# Substitutions in an antibody Fv directed at an actinomycete ferredoxin

An arginine following a run of acidic residues marks the site studied on this ferredoxin from Actinomycetota. Its loop continues through a pair of isoleucines, and further loops and a short helical stretch lie nearby.

Target sequence: MMQIRTEGEDWVSLIVDEDRCIGIGQCELLEPEVFQLGDEDAISRVVDGAGLPRARALEVADRCPSSAISVAE

Starting antibody Fv: VH: EVQLVQSGAEVKKPGESLKISCKGSGYTFTDSYIGWVRQMPGKGLEWMGIINPDSSGTRYSPSFQGQVTISADKSISTAYLQWSSLKASDTAMYYCARGIPGEGGLKFWGQGTLVTVSS VL: DIQMTQSPSSLSASVGDRVTITCRASQSIDNNLNWYQQKPGKAPKLLIYAASSLESGVPSRFSGSGSGTDFTLTISSLQPEDFATYYCQQLGYSPPTFGQGTKVEVK

Here is the predicted structure of the unmutated complex.
């Protein structure tokens, strides 16, 4: 799936480091359409094809208390 | 006014089952995770695991995976910690606790449930 | 699992002393470190999150510093209510792990 460049243009993908994710669910709380906690293991995962504007992605990554989230470049 | 109230102290024998409870009030129970922490007599704190009450997703420390079950009943705002067969080494204080989103730690703590397992 | 080693395991201090407790992680945890205080018979109390952020309601004599592997909790002027055991907790890697604790006792 090619990324669709609409309005904002600078959309980025997100990566969740599963070794760092402790299951708190902060990222799902902030962006529920992008992140979902596993219903068995509580690991946050990015919804296929989802992304955020770069500024929002950096904000979400910064607010993760375990530093599990990064911007995919 | 956030409160976590745990069930009372337990005296058990090895091999018996046990389920202790942690009832939350003063907040929407499904809005935040509940963690469980063990403290053996005279020892430090050990993170056991968490549950997200909305999804029932759980995450355990490897030291406790398969040793206990963490569960919740969101209809009564209560989290549980249970053993199918207690050991003497399970003698400890058990705390439930809730965090503040974004801080990652445990801000609101129950009073603890002392579990004593002796033959 | 990330090993958290606190130093010292215990110390004796007088009211008014500057107290410093250190915590070392077995690998970098960025700033993903919390500090807790626990008094006998009580649940732990969160003091510091994100290595240096003071939790609301915690006196300003408590401060945290450090990043990566080496972290410090400082009590600038020890008060009678500060005699307790202090724990660091890393949350940069699953599972979160506590240090073994530092007991601050009256001299």
């Amino acid at each position: 799936m090619m990324q669709i460049r609409t309005e904002g243009e600078d959309w980025v993908s997100l990566i969740v480091d599963e070794d760092r994710c402790i299951g708190i669910g902060q990222c799902e709380l902030l962006e529920p359409e992008v992140f979902q906690l596993g219903d068995e293991d509580a690991i946050s995962r990015v919804v296929d094809g989802a992304g955020l504007p770069r500024a929002r992605a950096l904000e979400v990554a910064d607010r993760c208390p375990s530093s599990a989230i990064s911007v995919a470049e | 006014e956030v409160q976590l109230v745990q069930s009372g102290a337990e005296v058990k024998k090895p091999g018996e089952s046990l389920k202790i409870s942690c009832k939350g009030s003063g907040y929407t129970f499904t809005d935040s995770y509940i963690g469980w922490v063990r403290q053996m007599p005279g020892k430090g704190l050990e993170w056991m695991g968490i549950i997200n009450p909305d999804s029932s997703g759980t995450r355990y420390s490897p030291s406790f995976q398969g040793q206990v079950t963490i569960s919740a009943d969101k209809s009564i705002s209560t989290a549980y910690l249970q053993w199918s067969s207690l050991k003497a080494s399970d003698t400890a204080m058990y705390y439930c606790a809730r965090g503040i989103p974004g801080e990652g730690g445990l801000k609101f703590w129950g009073q603890g449930t002392l579990v004593t397992v002796s033959s | 699992d990330i090993q958290m080693t606190q130093s010292p395991s215990s110390l004796s201090a007088s009211v008014g002393d500057r107290v410093t407790i250190t915590c070392r992680a077995s690998q970098s945890i960025d700033n993903n470190l919390n500090w807790y205080q626990q008094k006998p018979g009580k649940a732990p109390k969160l003091l510091i999150y994100a290595a240096s952020s003071l939790e609301s309601g915690v006196p300003s004599r408590f401060s945290g510093s450090g990043s990566g592997t080496d972290f410090t909790l400082t009590i600038s002027s020890l008060q009678p209510e500060d005699f307790a055991t202090y724990y660091c907790q890393q949350l940069g890697y699953s599972p979160p792990t506590f240090g073994q604790g530092t007991k601050v006792e009256v001299k």

Residues are numbered sequentially along each chain. All structures and binding effects came from computational prediction and are presumably reasonable estimates, but none was measured.

In the starting model, light-chain Asp30, Asn32, Gly92 and Tyr93 surrounded target Arg20. Light-chain Leu91 and Pro96 and heavy-chain Arg59 enclosed target Ile22, while heavy-chain Tyr33, Ile50 and Asn52 covered target Gly23 and Ile24. Each design was compared with the parent sequence, the best obtained up to that point.

## Light-chain p.Asn32Tyr

In the p.Asn32Tyr variant, predicted recognition of the target was far poorer. This CDR-L1 asparagine had hydrogen-bonded to target Arg20, Ser67 and the Pro65 backbone, and rested against Ser66. Tyrosine yielded no reliable model of the complex, possibly because its ring was too large for this polar niche.

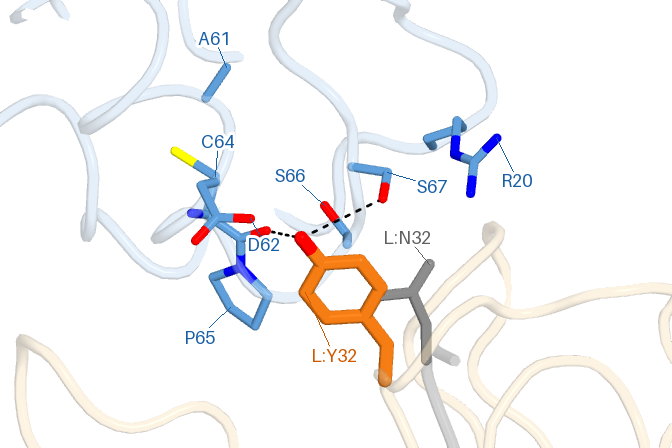
Light-chain p.Asn32Tyr near target Arg20, Pro65, Ser66 and Ser67, with the old side chain gray, the new one orange and target residues blue. Each close-up shows one of several predicted models, with close polar atoms joined by dashes; the discussion ignores those that don't recur across predictions.

## Heavy-chain p.Gly57Arg

With p.Gly57Arg, the Fv was predicted to bind better. The CDR-H2 glycine had only grazed target Gly38, Asp39 and Ala42. Arginine formed a salt bridge with Glu28, hydrogen-bonded to the Leu37 backbone and lay against Leu37 and Asp39. A long cation appeared to suit this acidic surface, despite small packing losses elsewhere. The substitution was carried forward.

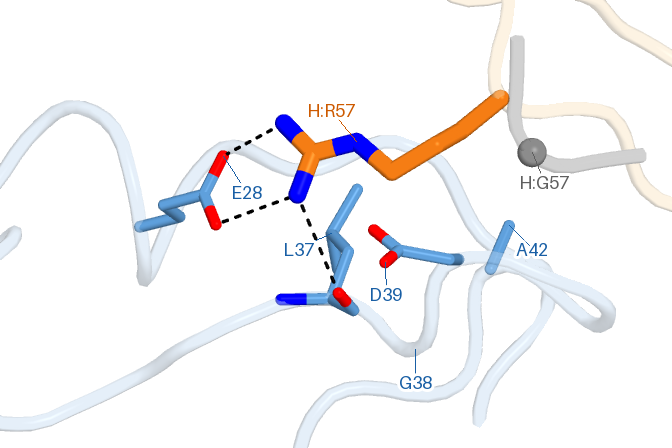
Heavy-chain p.Gly57Arg with target Glu28, Leu37 and Asp39.

## Light-chain p.Tyr93His

Against the parent sequence, p.Tyr93His likely lost heavily on binding. The CDR-L3 tyrosine had lain against target Asp19 and Arg20, and with histidine the complex could not be placed confidently. The smaller, more polar ring may have covered these residues inadequately.

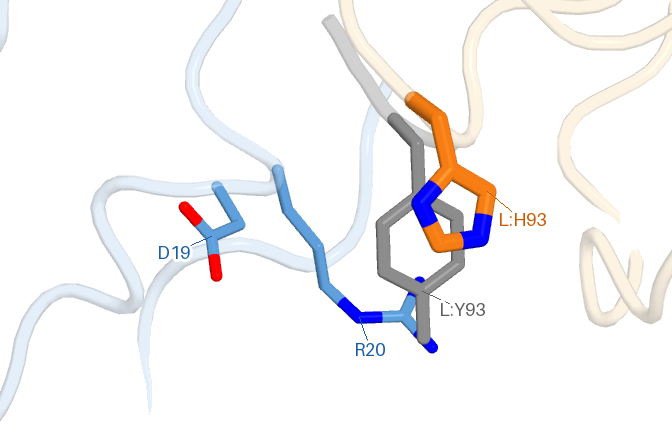
Light-chain p.Tyr93His with target Asp19 and Arg20.

## Light-chain p.Ser94Phe

Predicted affinity after p.Ser94Phe stood below that of the parent sequence. Phenylalanine kept this CDR-L3 position's main-chain hydrogen bond with target Asp19 and added contact with Ile22, but heavy-chain Arg59 lost its bond to the target Asp41 backbone. The ring may have been too bulky, although the contacts did not establish this.

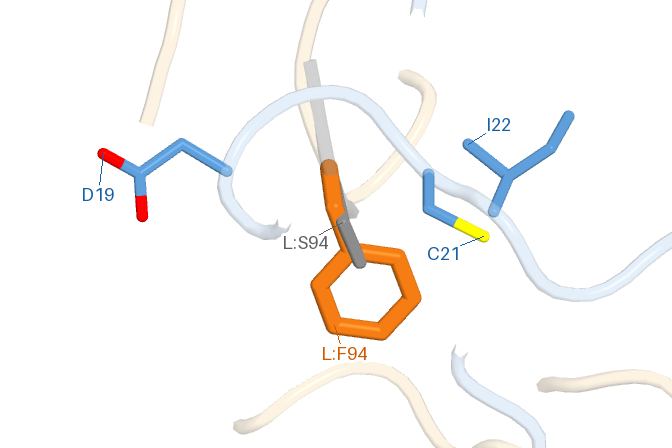
Light-chain p.Ser94Phe with target Asp19 and Ile22.

## Heavy-chain p.Leu106Ile

In the p.Leu106Ile variant, modelled recognition was much poorer. The CDR-H3 leucine had made no persistent contact with the target, yet its isomer gave no dependable complex. Contacts did not explain this result; an effect on loop shape was one possibility.

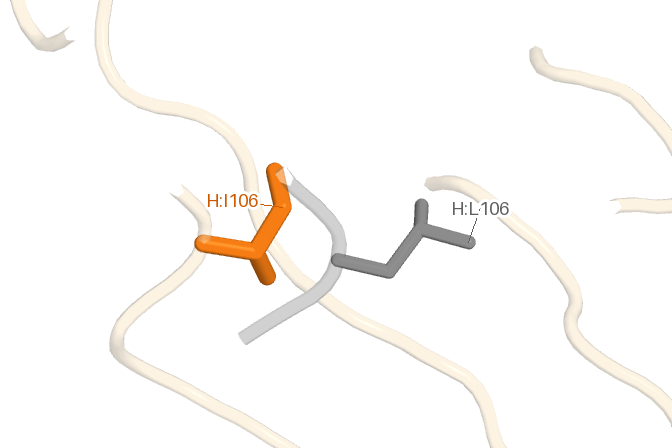
Heavy-chain p.Leu106Ile, with no target residue close enough to be drawn.

## Heavy-chain p.Ser55Arg

Once p.Ser55Arg was made, the Fv was expected to bind better. The CDR-H2 serine had not engaged the target steadily, whereas arginine joined heavy-chain Arg57 in pairing with target Glu28. Heavy-chain Pro101 regained contact with target Leu29, and heavy-chain Gly102 lost its bond to Gln26. The added charge pairing probably accounted for the gain, and Arg55 entered the parent sequence.

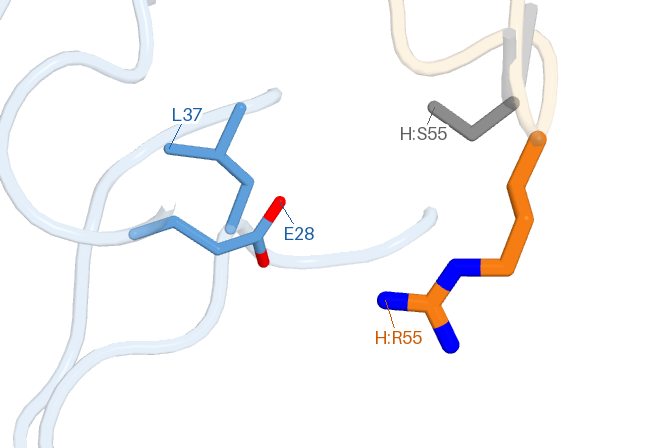
Heavy-chain p.Ser55Arg with target Glu28 and Leu37.

## Light-chain p.Asn32His

Relative to the parent sequence, p.Asn32His likely lost on binding. Histidine preserved the hydrogen bonds to target Ser67 and the Pro65 backbone and packed along that loop, but lacked asparagine's bond to Arg20. A new bond from light-chain Tyr93 to Arg20 apparently did not compensate.

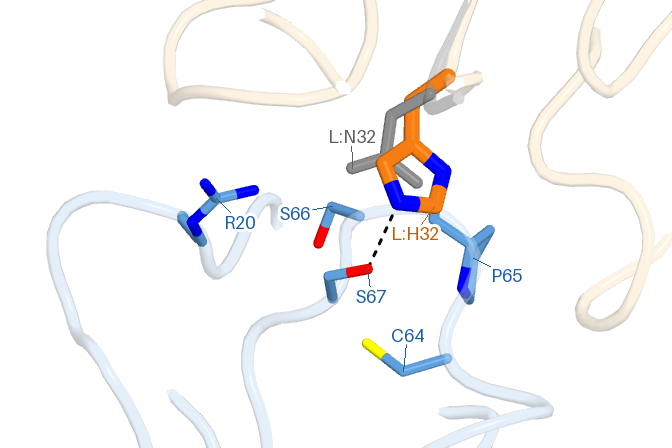
Light-chain p.Asn32His with target Arg20, Pro65, Ser66 and Ser67.

## Light-chain p.Asn32Leu

Computed affinity after p.Asn32Leu fell far below that of the parent sequence. Leucine resembles asparagine in size but has no side-chain donor or acceptor, and it retained only the contact with target Ser66. Together with the tyrosine and histidine designs, this suggested that the position needed both compactness and hydrogen bonding.

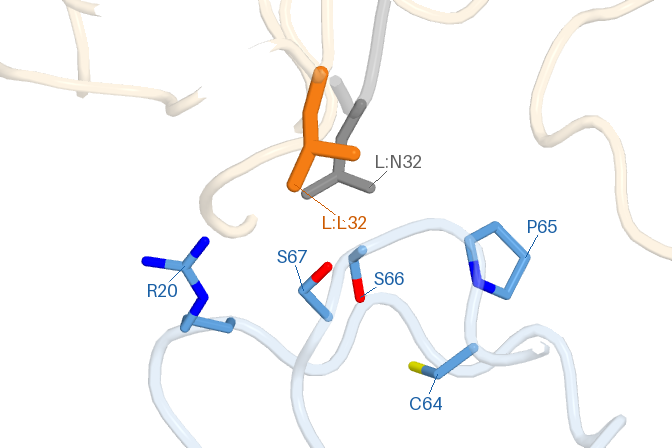
Light-chain p.Asn32Leu with target Arg20, Pro65, Ser66 and Ser67.

## Heavy-chain p.Arg57Phe

In the p.Arg57Phe variant, recognition was predicted to be far poorer. Phenylalanine lay against target Leu37, Gly38 and Asp39 but supplied neither the Glu28 salt bridge nor the Leu37 backbone bond. Heavy-chain Asn52 also lost its bond to target Gly23. Nonpolar bulk seemed a poor replacement for charge beside these carboxylates.

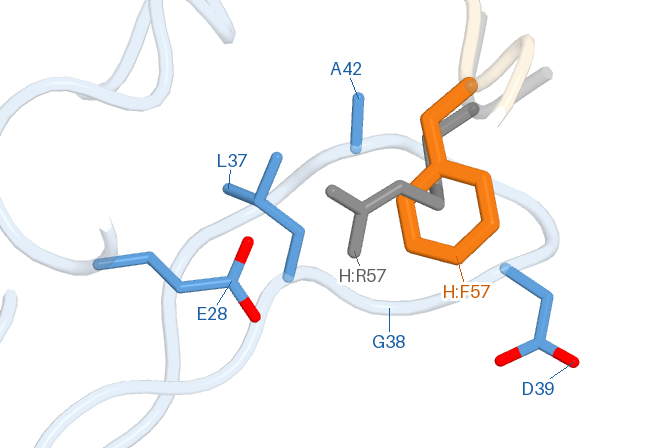
Heavy-chain p.Arg57Phe with target Glu28, Leu37, Gly38 and Asp39.

## Light-chain p.Ser94Ile

With p.Ser94Ile in place, predicted binding improved. Isoleucine kept serine's main-chain bond with target Asp19 and added packing against Asp19 and Ile22. Heavy-chain Arg59 exchanged its backbone partner Asp41 for Glu18 and gained contact with target Ala42. Since phenylalanine had also reached Ile22, the compact, branched shape probably mattered more than hydrophobicity alone. The substitution was retained.

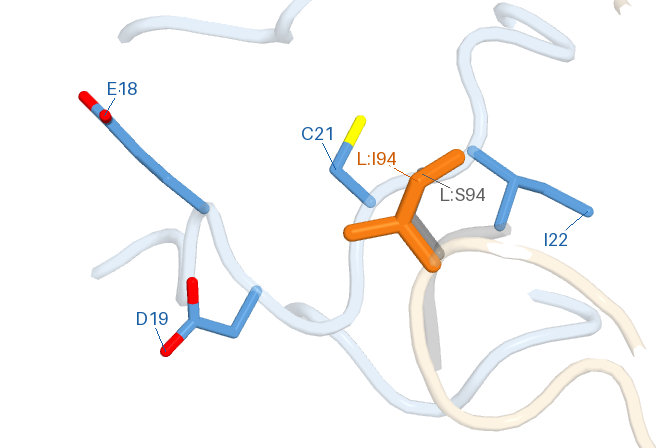
Light-chain p.Ser94Ile with target Glu18, Asp19 and Ile22.

## Heavy-chain p.Arg57Gly

Against the parent sequence, the reversion p.Arg57Gly likely lost on binding. Glycine gave up the salt bridge with target Glu28 and only brushed the Gly38 to Ala42 segment. Heavy-chain Arg55 packed onto target Glu28 and Leu37, and heavy-chain Thr58 gained a main-chain bond with Glu40. Even so, Arg55 apparently did not make Arg57 redundant.

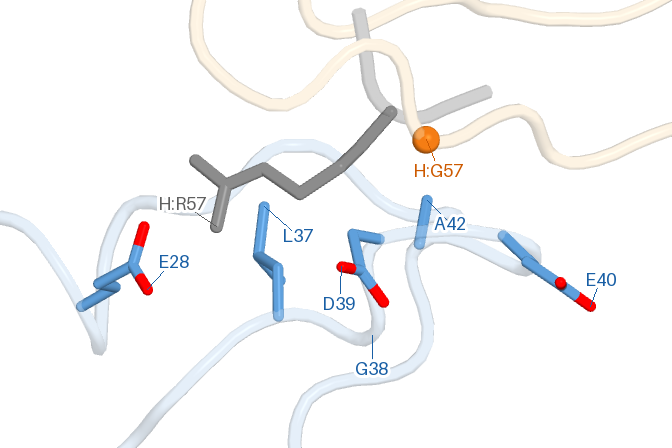
Heavy-chain p.Arg57Gly with target Glu28, Leu37, Asp39 and Glu40.

## Light-chain p.Tyr93Asp

Expected affinity after p.Tyr93Asp lay far below that of the parent sequence, and no trustworthy binding arrangement emerged. Aspartate might in principle have paired with target Arg20, but it removed the ring covering that residue and put a negative charge near Asp19. Either effect could have contributed.

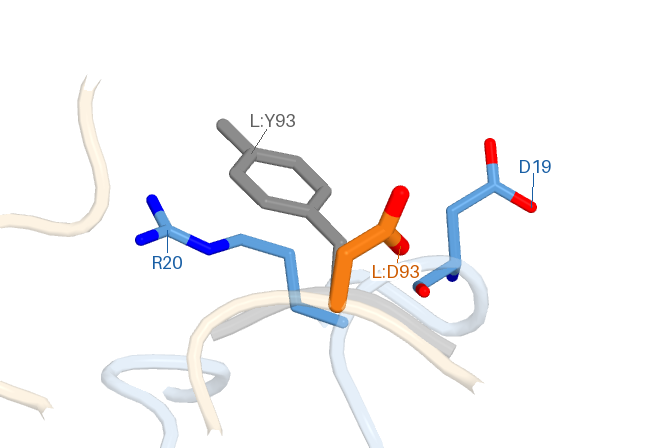
Light-chain p.Tyr93Asp with target Asp19 and Arg20.

## Heavy-chain p.Asn52Trp

In the p.Asn52Trp variant, predicted recognition was essentially unchanged. Tryptophan kept this CDR-H2 position's bond to the target Gly23 backbone, added one to the Ile24 backbone, and contacted Ile24, Leu29 and Leu37. However, heavy-chain Ile50 left target Ile24, and heavy-chain Arg55 switched from Glu28 to Asp39. Gains and losses may have cancelled, and the parent sequence kept asparagine.

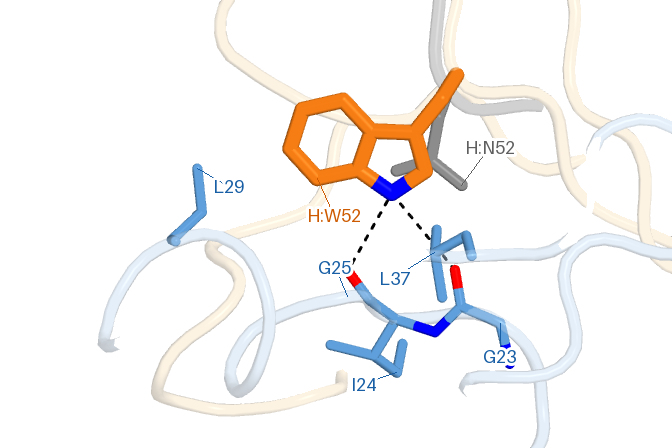
Heavy-chain p.Asn52Trp with target Gly23, Ile24, Leu29 and Leu37.

## Heavy-chain p.Gly104Tyr

When p.Gly104Tyr was introduced, the Fv was predicted to bind much worse. The CDR-H3 glycine had lightly touched target Ile24 and Pro65. Tyrosine settled against Pro65, while heavy-chain Ile50 lost contact with Ile24. These modest changes did not account for so large a loss; the loop may have needed glycine's small size or flexibility.

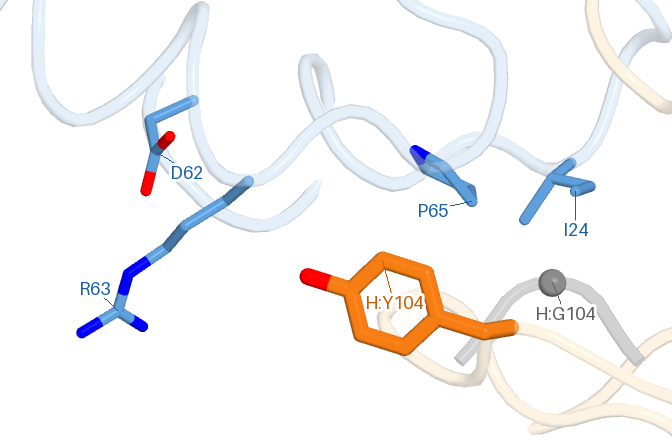
Heavy-chain p.Gly104Tyr with target Ile24 and Pro65.

## Light-chain p.Gly92Asp

Compared with the parent sequence, p.Gly92Asp likely lost by a wide margin on binding. The CDR-L3 glycine had bonded to target Arg20 through its backbone. Aspartate formed a salt bridge instead, but light-chain Asn32 lost its bonds to Arg20 and the Pro65 backbone. The new charge pair thus seemed to disrupt a more valuable network.

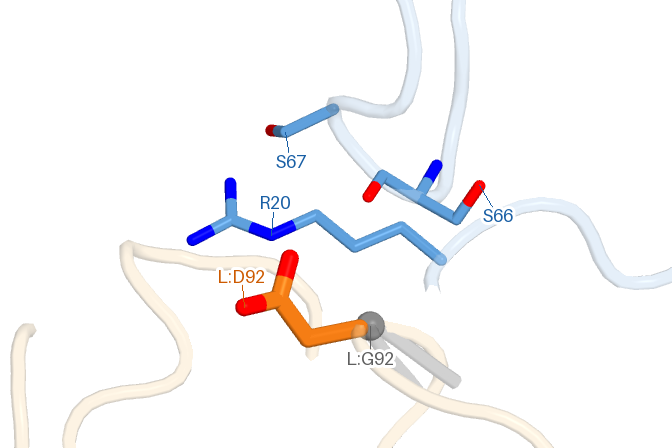
Light-chain p.Gly92Asp with target Arg20, Ser66 and Ser67.

## Light-chain p.Tyr93Leu

Modelled affinity after p.Tyr93Leu stood far below that of the parent sequence. Leucine still touched target Asp19 but no longer covered Arg20. Along with the histidine and aspartate results, this pointed to a need for a large aromatic face, a common partner for arginine.

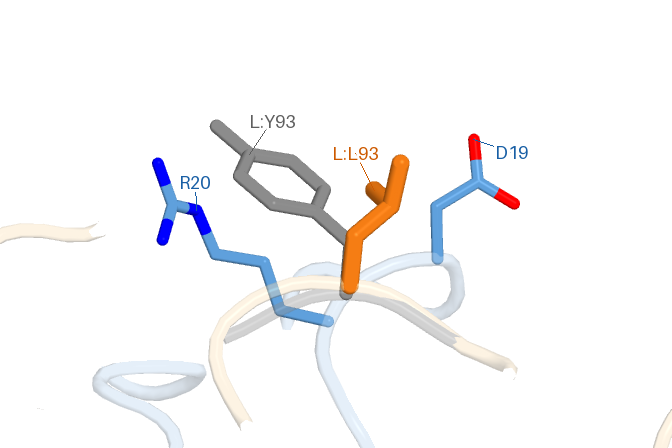
Light-chain p.Tyr93Leu with target Asp19 and Arg20.

## Heavy-chain p.Tyr33Asp

In the p.Tyr33Asp variant, computed recognition was far poorer. The CDR-H1 tyrosine had rested on target Ile24, whereas aspartate hydrogen-bonded to the Gly25 backbone. That bond probably could not offset uncovering a hydrophobic side chain and bringing a negative charge to an acidic target.

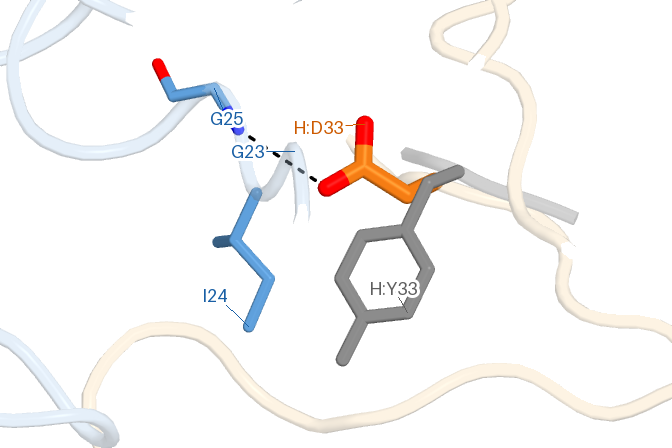
Heavy-chain p.Tyr33Asp with target Gly23, Ile24 and Gly25.

## Overall design and preferences of the site

The best design combined heavy-chain p.Ser55Arg/p.Gly57Arg with light-chain p.Ser94Ile. Its interface was modelled with confidence, and its predicted binding was far better than that of the starting Fv.

Final sequence: VH: EVQLVQSGAEVKKPGESLKISCKGSGYTFTDSYIGWVRQMPGKGLEWMGIINPDRSRTRYSPSFQGQVTISADKSISTAYLQWSSLKASDTAMYYCARGIPGEGGLKFWGQGTLVTVSS VL: DIQMTQSPSSLSASVGDRVTITCRASQSIDNNLNWYQQKPGKAPKLLIYAASSLESGVPSRFSGSGSGTDFTLTISSLQPEDFATYYCQQLGYIPPTFGQGTKVEVK

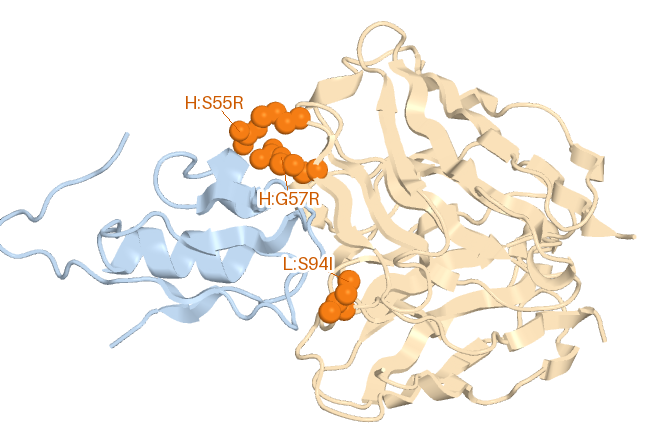
The final complex, with the target pale blue, the Fv pale orange and the side chains that differ from the start shown as orange spheres.

Around target Arg20, the predictions favored keeping the original light-chain arrangement: the Asp30 salt bridge, a compact hydrogen-bonding amide at position 32, glycine at 92 and tyrosine at 93. Near target Glu28, they favored long, positive side chains at heavy-chain positions 55 and 57.

The hydrophobic center was best served in the models by branched isoleucine at light-chain 94, which joined light-chain Leu91 and Pro96 and heavy-chain Arg59 around target Ile22, and by tyrosine at heavy-chain 33 over Ile24. Heavy-chain 52 accepted either asparagine or tryptophan, both of which bonded to the target Gly23 backbone.

The predictions argued against aspartate at light-chain 92 or 93 or heavy-chain 33, and against new aromatic bulk at light-chain 32 or 94 or heavy-chain 57 or 104. They also favored leaving heavy-chain Leu106 alone, although it made no steady target contact. Added contacts tended to help in the models when they left the existing network around target Arg20 and Ile24 intact.